Shaping a nanobody against pyruvate-formate lyase-activating enzyme

Let us begin with a tryptophan. It sat on a strand of our target, the pyruvate-formate lyase-activating enzyme from Archaeoglobaceae, in a site it shared with tyrosines, valines and several arginines.

This was the target's sequence: MRVISYGGCRVDVGLCNLRCPYCVHLSEETEEVDVERIARALKGCRHVYVGGAEPTVHGDLVDLLRLLKENGSEVTLKTNGLLPRRVEETLPFVDRYVFELKGDFDDVRSVALLSGLSEERARRYVESLMKSIEIARSAGKKIRIWFRAIPEYIDENRFRKMMGRIGKVDEVLVYQFLSKPEWDKPFDDAEMPSYEFVRRLGEIAREYADRVIMVGERREEL

And this was the starting binder, a nanobody of 121 residues: QLQLVETGGGLVKPGGSLRLSCVVSGFTYSFPVDAWVRQAPGKELEWVSSIISALGKTYYEDSVKGRFTISTDNAKNTLYLQMSSLKPEDTAVYYCARVNLSSPWDYDLHWGQGTQVTVSS

Predicted structure:
């Protein structure tokens, strides 16, 4: 498995099937590591997080997840959800999914810009992500929705419509977007939103989740 | 394995000062947000202060502004909370936390064990 790092009850993989302009993972150094070595290093962890770039693009992902379950760990898997069949293959070995939302699902251009896809591929991505969420929900898995609050691409009304389209989930995480000078378009003019904007999105998310977490200049849980 | 260890709590009179320390050991993140949170007896967790060292930004809950100062020593992997003008309502267990803003999970994984601060006559 091509990894950025492993240890401390987490694995961050390299490689992705998207090119998000805000991504920090694709520029990180990576190494090839056997999944058995990774699982041994995480022995004794009650909870293991598997994330980084995109775990579902790795052919040995299911083998890793199986070994983590054999260690007795509760497993959380982060994915962009572009590969619903890969999500389905992970079901026996995952207790919680984290799905990152990218842009406004009713504005395919926003999804394209935030994922690095063409508009045609971004439309199919929204369909695939919705299918991946439903696969996890139908299997009775815990679901966390993760969303970066980027005001240029989402507002309260758009966010409400998007959450209504997704439906009820266990958890929603709203991150205050942190603009960095080294990011390319569309972010060279992007500004860090106010925390009040993040809180307003969190209040909307409360209608759709049992637990809502807001993180940025503050951290709050509703 | 990432570990967070809080120290520096104790009993202090109103108007007194304490400095809390949080030593981070094990795995380090490239872009952390470090925070102090507290829990008074029978109350919910309350966010106190955050620092985003990579941006040079600090943030405070309104009731502690001007009394508390958050800082880091990255060479020692240590987070600090300098508390002054302490009040009885500051009595709580104080926890440090570290979150990687490029990860959706660190909020739930990495808490210290806590240090008790008691402010009483």

Every structure and outcome here came from computation on modeled interfaces, and none was measured. Numbering runs sequentially along each chain and follows no antibody scheme. Each candidate was made from the best design so far, the template, and compared with it.

We start in the binder's CDR3 loop with Asp106→Arg, predicted to be a large regression from the template. The aspartate had formed a salt bridge with the target's Arg10, and with arginine there the binder could not be placed reliably. Reversing the charge probably turned an attraction into a repulsion.

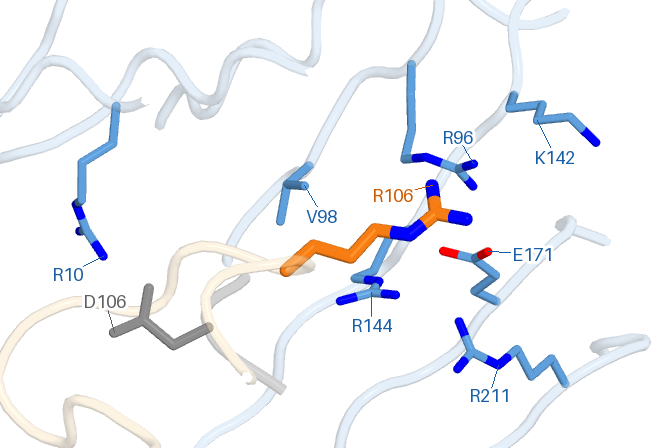
Asp106→Arg laid onto the earlier pose, with the old side chain gray, the new one orange, and target residues including Arg10, Arg96 and Arg144 blue. Here and below, any dashes link polar atoms that lie close in one sampled model; the text goes by what most predictions agree on, which may be fewer bonds.

The modeled complex suggested that Trp105→Leu, next door, left binding about the same, so the template stayed. The tryptophan had rested against the target's Tyr49, Thr76, Arg96 and Arg144, while leucine kept only Tyr49. Apparently the ring's wider reach added little here.

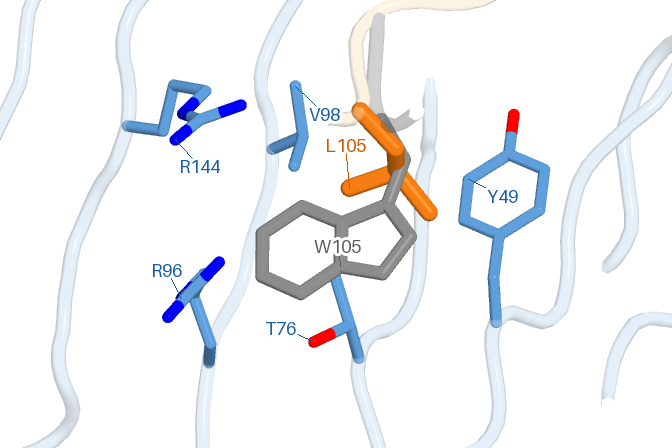
Trp105→Leu beside the target's Tyr49, Thr76, Arg96 and Arg144.

Val99→Pro with Tyr107→Thr, both in CDR3, seemed to diminish predicted affinity sharply. The valine had only grazed the target, but the tyrosine had lain against its Ile213 and Arg219, with a backbone hydrogen bond to Arg219 and a hydrogen bond to Glu221. The candidate had no dependable pose. Proline may have distorted the loop, though the two mutations were not separated.

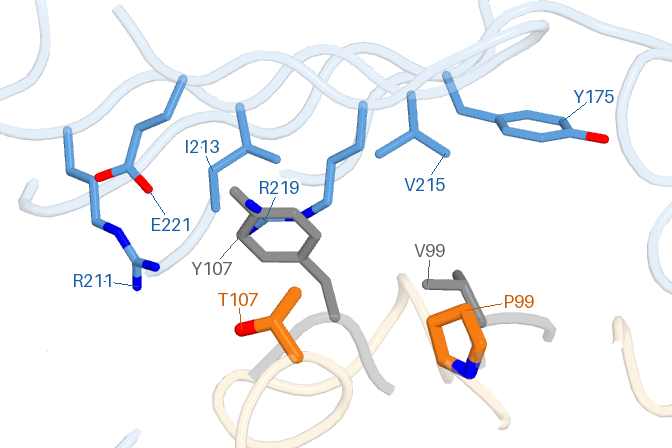
Val99→Pro and Tyr107→Thr near the target's Ile213, Val215, Arg219 and Glu221.

The expected effect of Pro104→Asp with Trp105→Asn was that binding got neither stronger nor weaker, and neither mutation was kept. Aspartate preserved the proline's contacts with the target's Tyr49, Lys78, Val98 and Trp146, our opening tryptophan, and its backbone hydrogen bond to Arg144. It also hydrogen-bonded to Tyr49, the only partner the asparagine retained. Elsewhere, the binder's Asp106 gained a salt bridge to the target's Arg96, while the binder's Ser103 lost its backbone bond to the target's Tyr175. Gains and losses may have canceled.

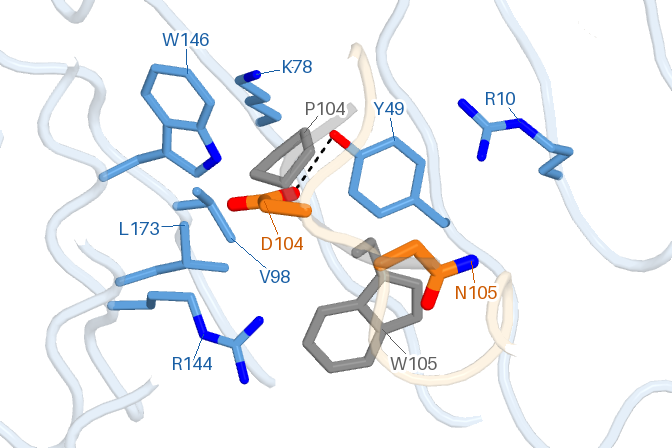
Pro104→Asp and Trp105→Asn among the target's Tyr49, Lys78, Arg144 and Trp146.

Ala54→Ser in CDR2 with Tyr107→Gly in CDR3 was computed to be an improvement on the template. Position 54 had no lasting contact before or after, and glycine gave up everything the tyrosine had held. The binder's Leu109, however, now met the target's Arg219, while its Ser103 and Pro104 let go of the target's Arg10 and Lys78, respectively. A more flexible loop may have settled differently, but the contacts did not clearly explain the gain, and neither mutation could be credited alone. Both were carried forward.

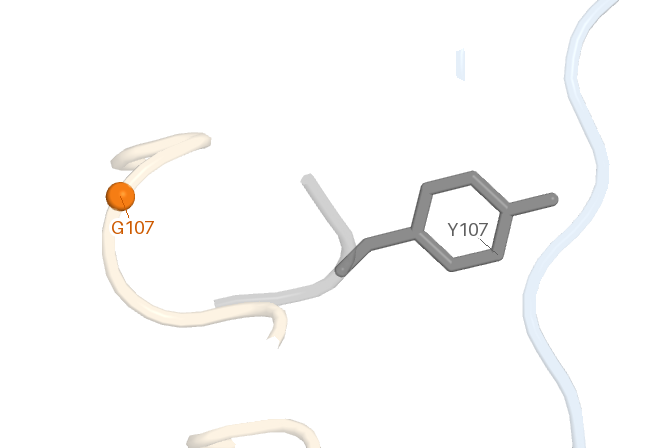
Tyr107→Gly, with the old binder laid onto the new pose.

The model suggested that Pro104→Leu loosened binding relative to this new template. Leucine still touched the target's Trp146 and reached Leu173, Tyr175 and Val215, but it lost Tyr49, Val98 and the backbone hydrogen bond to Arg144. New hydrophobic contacts apparently could not repay leaving the proline's seat.

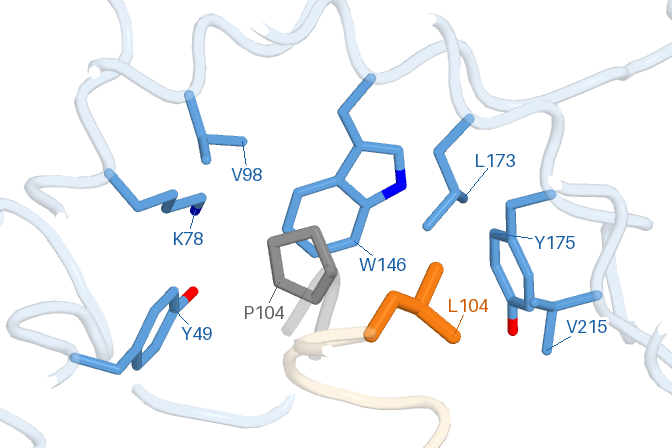
Pro104→Leu with the target's Tyr49, Trp146, Leu173, Tyr175 and Val215.

Pro104→Ile seemed to diminish predicted affinity as well. Isoleucine lay against the target's Tyr175 and Val215 and kept none of the proline's partners. Since aspartate had kept them in the earlier double mutant, holding that location probably mattered more than being hydrophobic. Proline stayed.

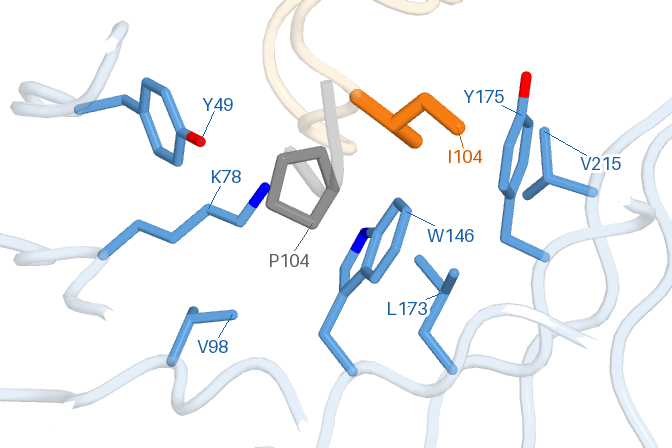
Pro104→Ile with the target's Tyr49, Trp146, Tyr175 and Val215.

The predicted effect of Phe27→Leu in CDR1 with Ser50→Lys in CDR2 was that binding got much weaker. The phenylalanine had made no regular contact, whereas the serine had hydrogen-bonded to the backbone of the target's Glu217. No convincing pose emerged. A long, positive lysine might fit poorly near the target's Arg218 and Arg219, though a disturbed CDR1 could also have contributed.

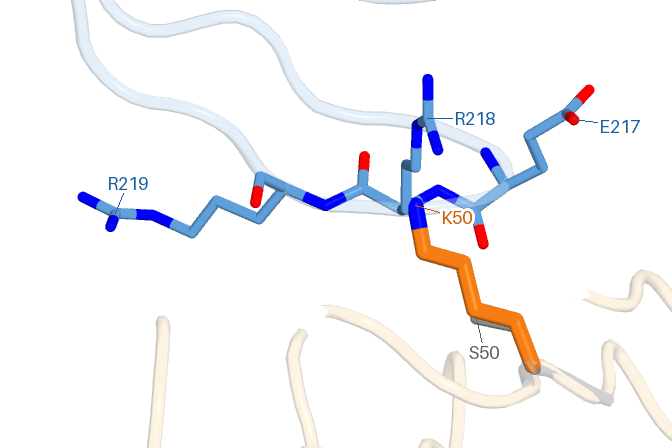
Ser50→Lys laid onto the earlier pose, by the target's Glu217, Arg218 and Arg219.

Back in CDR3, Ser103→Ile came out as a predicted regression from the template. Serine had only brushed the target's Arg10, Tyr49 and Trp146. Isoleucine pressed against Arg10 and Tyr49 and made a backbone hydrogen bond to Tyr175, and the binder's other loops gained contacts too. These additions did not explain the decline, a reminder that more contact need not make a better design.

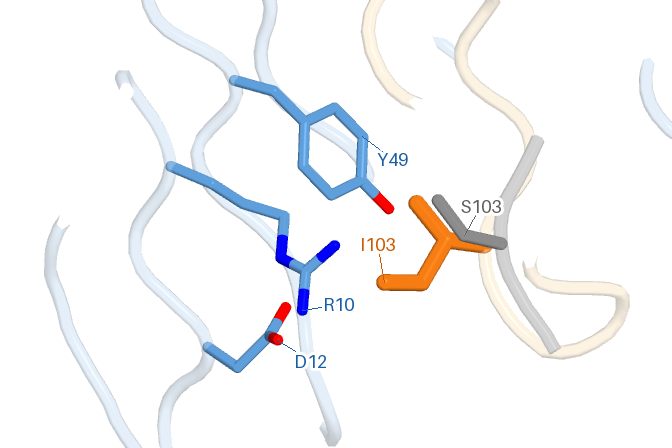
Ser103→Ile near the target's Arg10, Asp12 and Tyr49.

The modeled complex suggested that Tyr29→Trp, in CDR1, did not appreciably change binding. Either ring merely skimmed the target's Arg10, so the larger one presumably had nothing more to grip. The template kept its tyrosine.

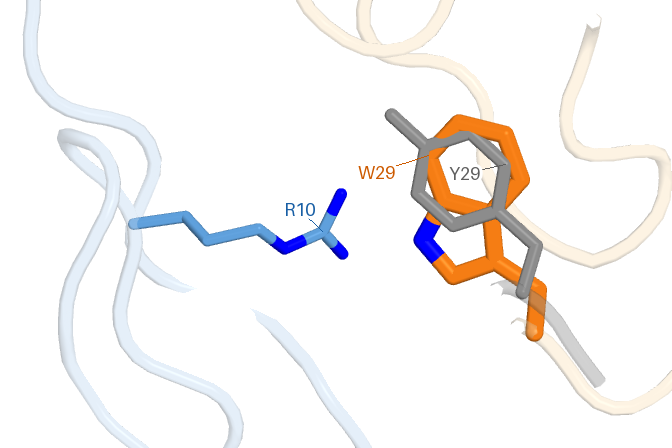
Tyr29→Trp beside the target's Arg10.

Val99→Thr seemed to enhance predicted affinity, and it joined the template. Valine had made glancing contact with the target's Val215 and Arg219, while threonine, similar in shape but polar, had no steady partner. Further along CDR3, Trp105 gained the target's Cys9 and Val48, and the binder's Leu101 lost the target's Leu178. The benefit was probably indirect, through the set of the loop.

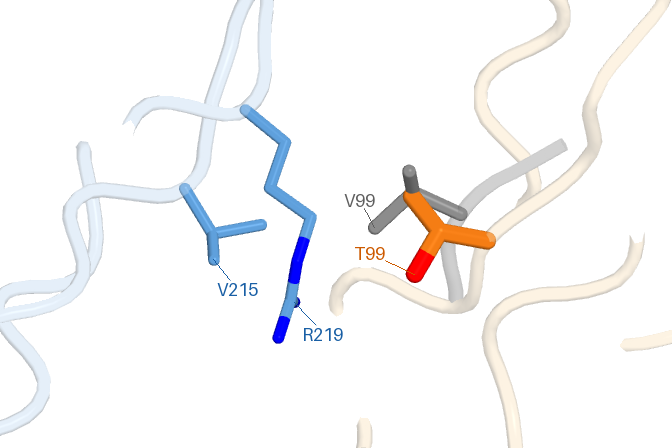
Val99→Thr near the target's Val215 and Arg219.

The expected effect of Ser103→Tyr was that binding got far weaker. In this template, the serine hydrogen-bonded to the target's Arg10. Tyrosine instead reached His25, Lys78 and Trp146 and bonded to Glu100. The pose shifted, and the binder's Leu101, Pro104 and Trp105 lost the target's Gly216, Tyr49 and Cys9, respectively. Together with the isoleucine result, this implied that position 103 suited a small side chain.

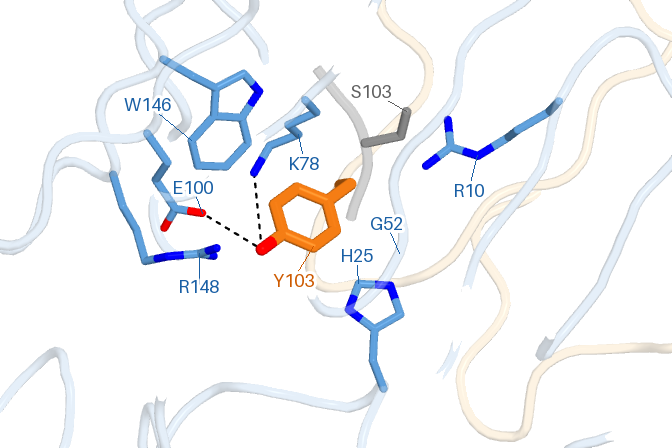
Ser103→Tyr among the target's Arg10, His25, Lys78, Glu100 and Trp146.

Tyr59→Arg, in CDR2, was computed to be a severe regression from the template. The tyrosine had leaned on the target's Glu217, and although arginine might look like a natural partner for glutamate, the candidate's placement became uncertain. Perhaps the flat ring mattered, or the target's neighboring arginines repelled the new charge.

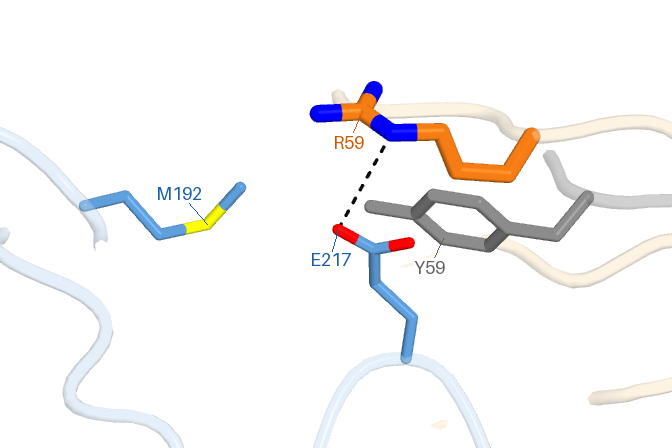
Tyr59→Arg near the target's Met192 and Glu217.

The model suggested that Phe31→Ile, in CDR1, left binding essentially unchanged. Isoleucine kept the contact with the target's Lys180 and added Trp183, and the binder's Leu101 regained the target's Leu178. Either hydrophobic side chain appeared to serve against this target loop, and phenylalanine remained.

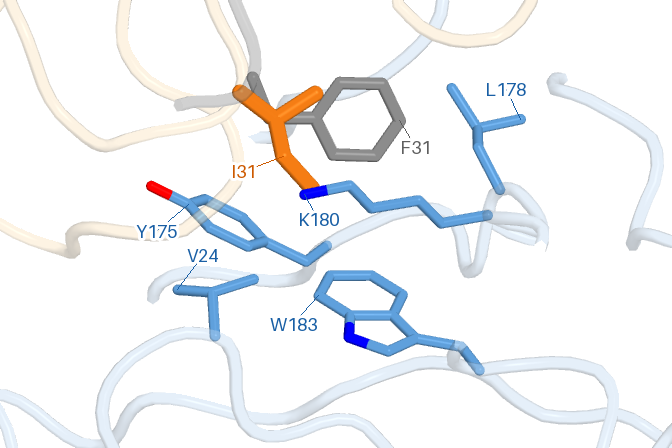
Phe31→Ile by the target's Leu178, Lys180 and Trp183.

Val33→Leu, also in CDR1, seemed to enhance predicted affinity and was kept. Valine had scarcely reached the target's Gly216 and Glu217, whereas leucine settled against Arg218, although the binder's Leu55 lost the target's Leu178. The extra carbon plausibly let it meet the nonpolar stem of that arginine.

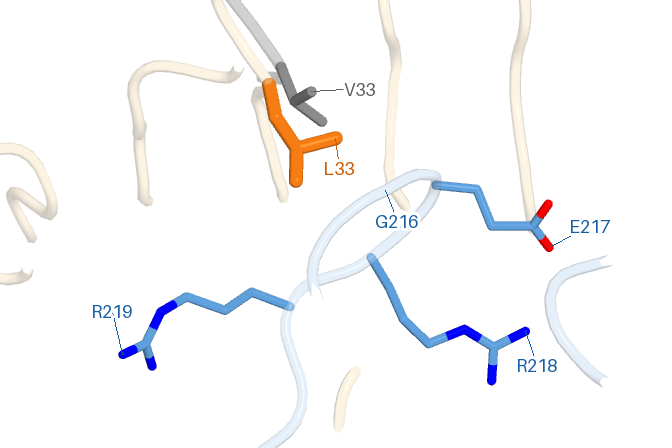
Val33→Leu beside the target's Gly216, Glu217 and Arg218.

That candidate was the best overall. It carried Val33→Leu, Ala54→Ser, Val99→Thr and Tyr107→Gly, and was predicted to be far better than the start, with a confidently modeled interface.

This was its sequence: QLQLVETGGGLVKPGGSLRLSCVVSGFTYSFPLDAWVRQAPGKELEWVSSIISSLGKTYYEDSVKGRFTISTDNAKNTLYLQMSSLKPEDTAVYYCARTNLSSPWDGDLHWGQGTQVTVSS

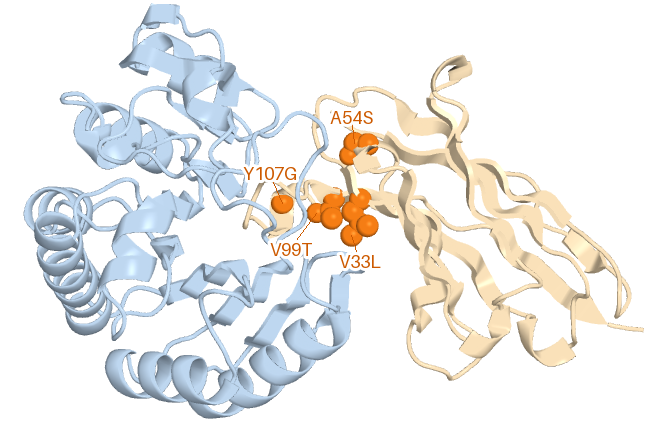
The final complex, with the target pale blue, the binder pale orange, and side chains that differ from the start as orange spheres.

So what did this target want? In the binder's CDR3, the predictions favored a small serine at 103 bonding to the target's Arg10, and proline at 104 seated against Tyr49, Lys78, Val98 and Trp146. On either side, the binder's Leu101 covered the target's Tyr175 and its Trp105 covered Tyr49, though 105 had tolerated leucine. Acidic side chains answered the target's arginines: in the final model, the binder's Asp106 paired with Arg144, Arg211 and Arg219, and its Asp108 with Arg10. Threonine at 99 and glycine at 107, the latter tested only alongside Ser54, were favored without steady contacts of their own.

Outside CDR3, the favored design set the binder's Leu33 and framework Trp47 against the target's Arg218, its Ser50 and Tyr59 against Glu217, and a hydrophobic residue at 31 against Lys180. The predictions argued against bulk at 103, branched hydrophobic residues at 104, and positive charge at 59, 106 and possibly 50, facing a site already rich in arginine.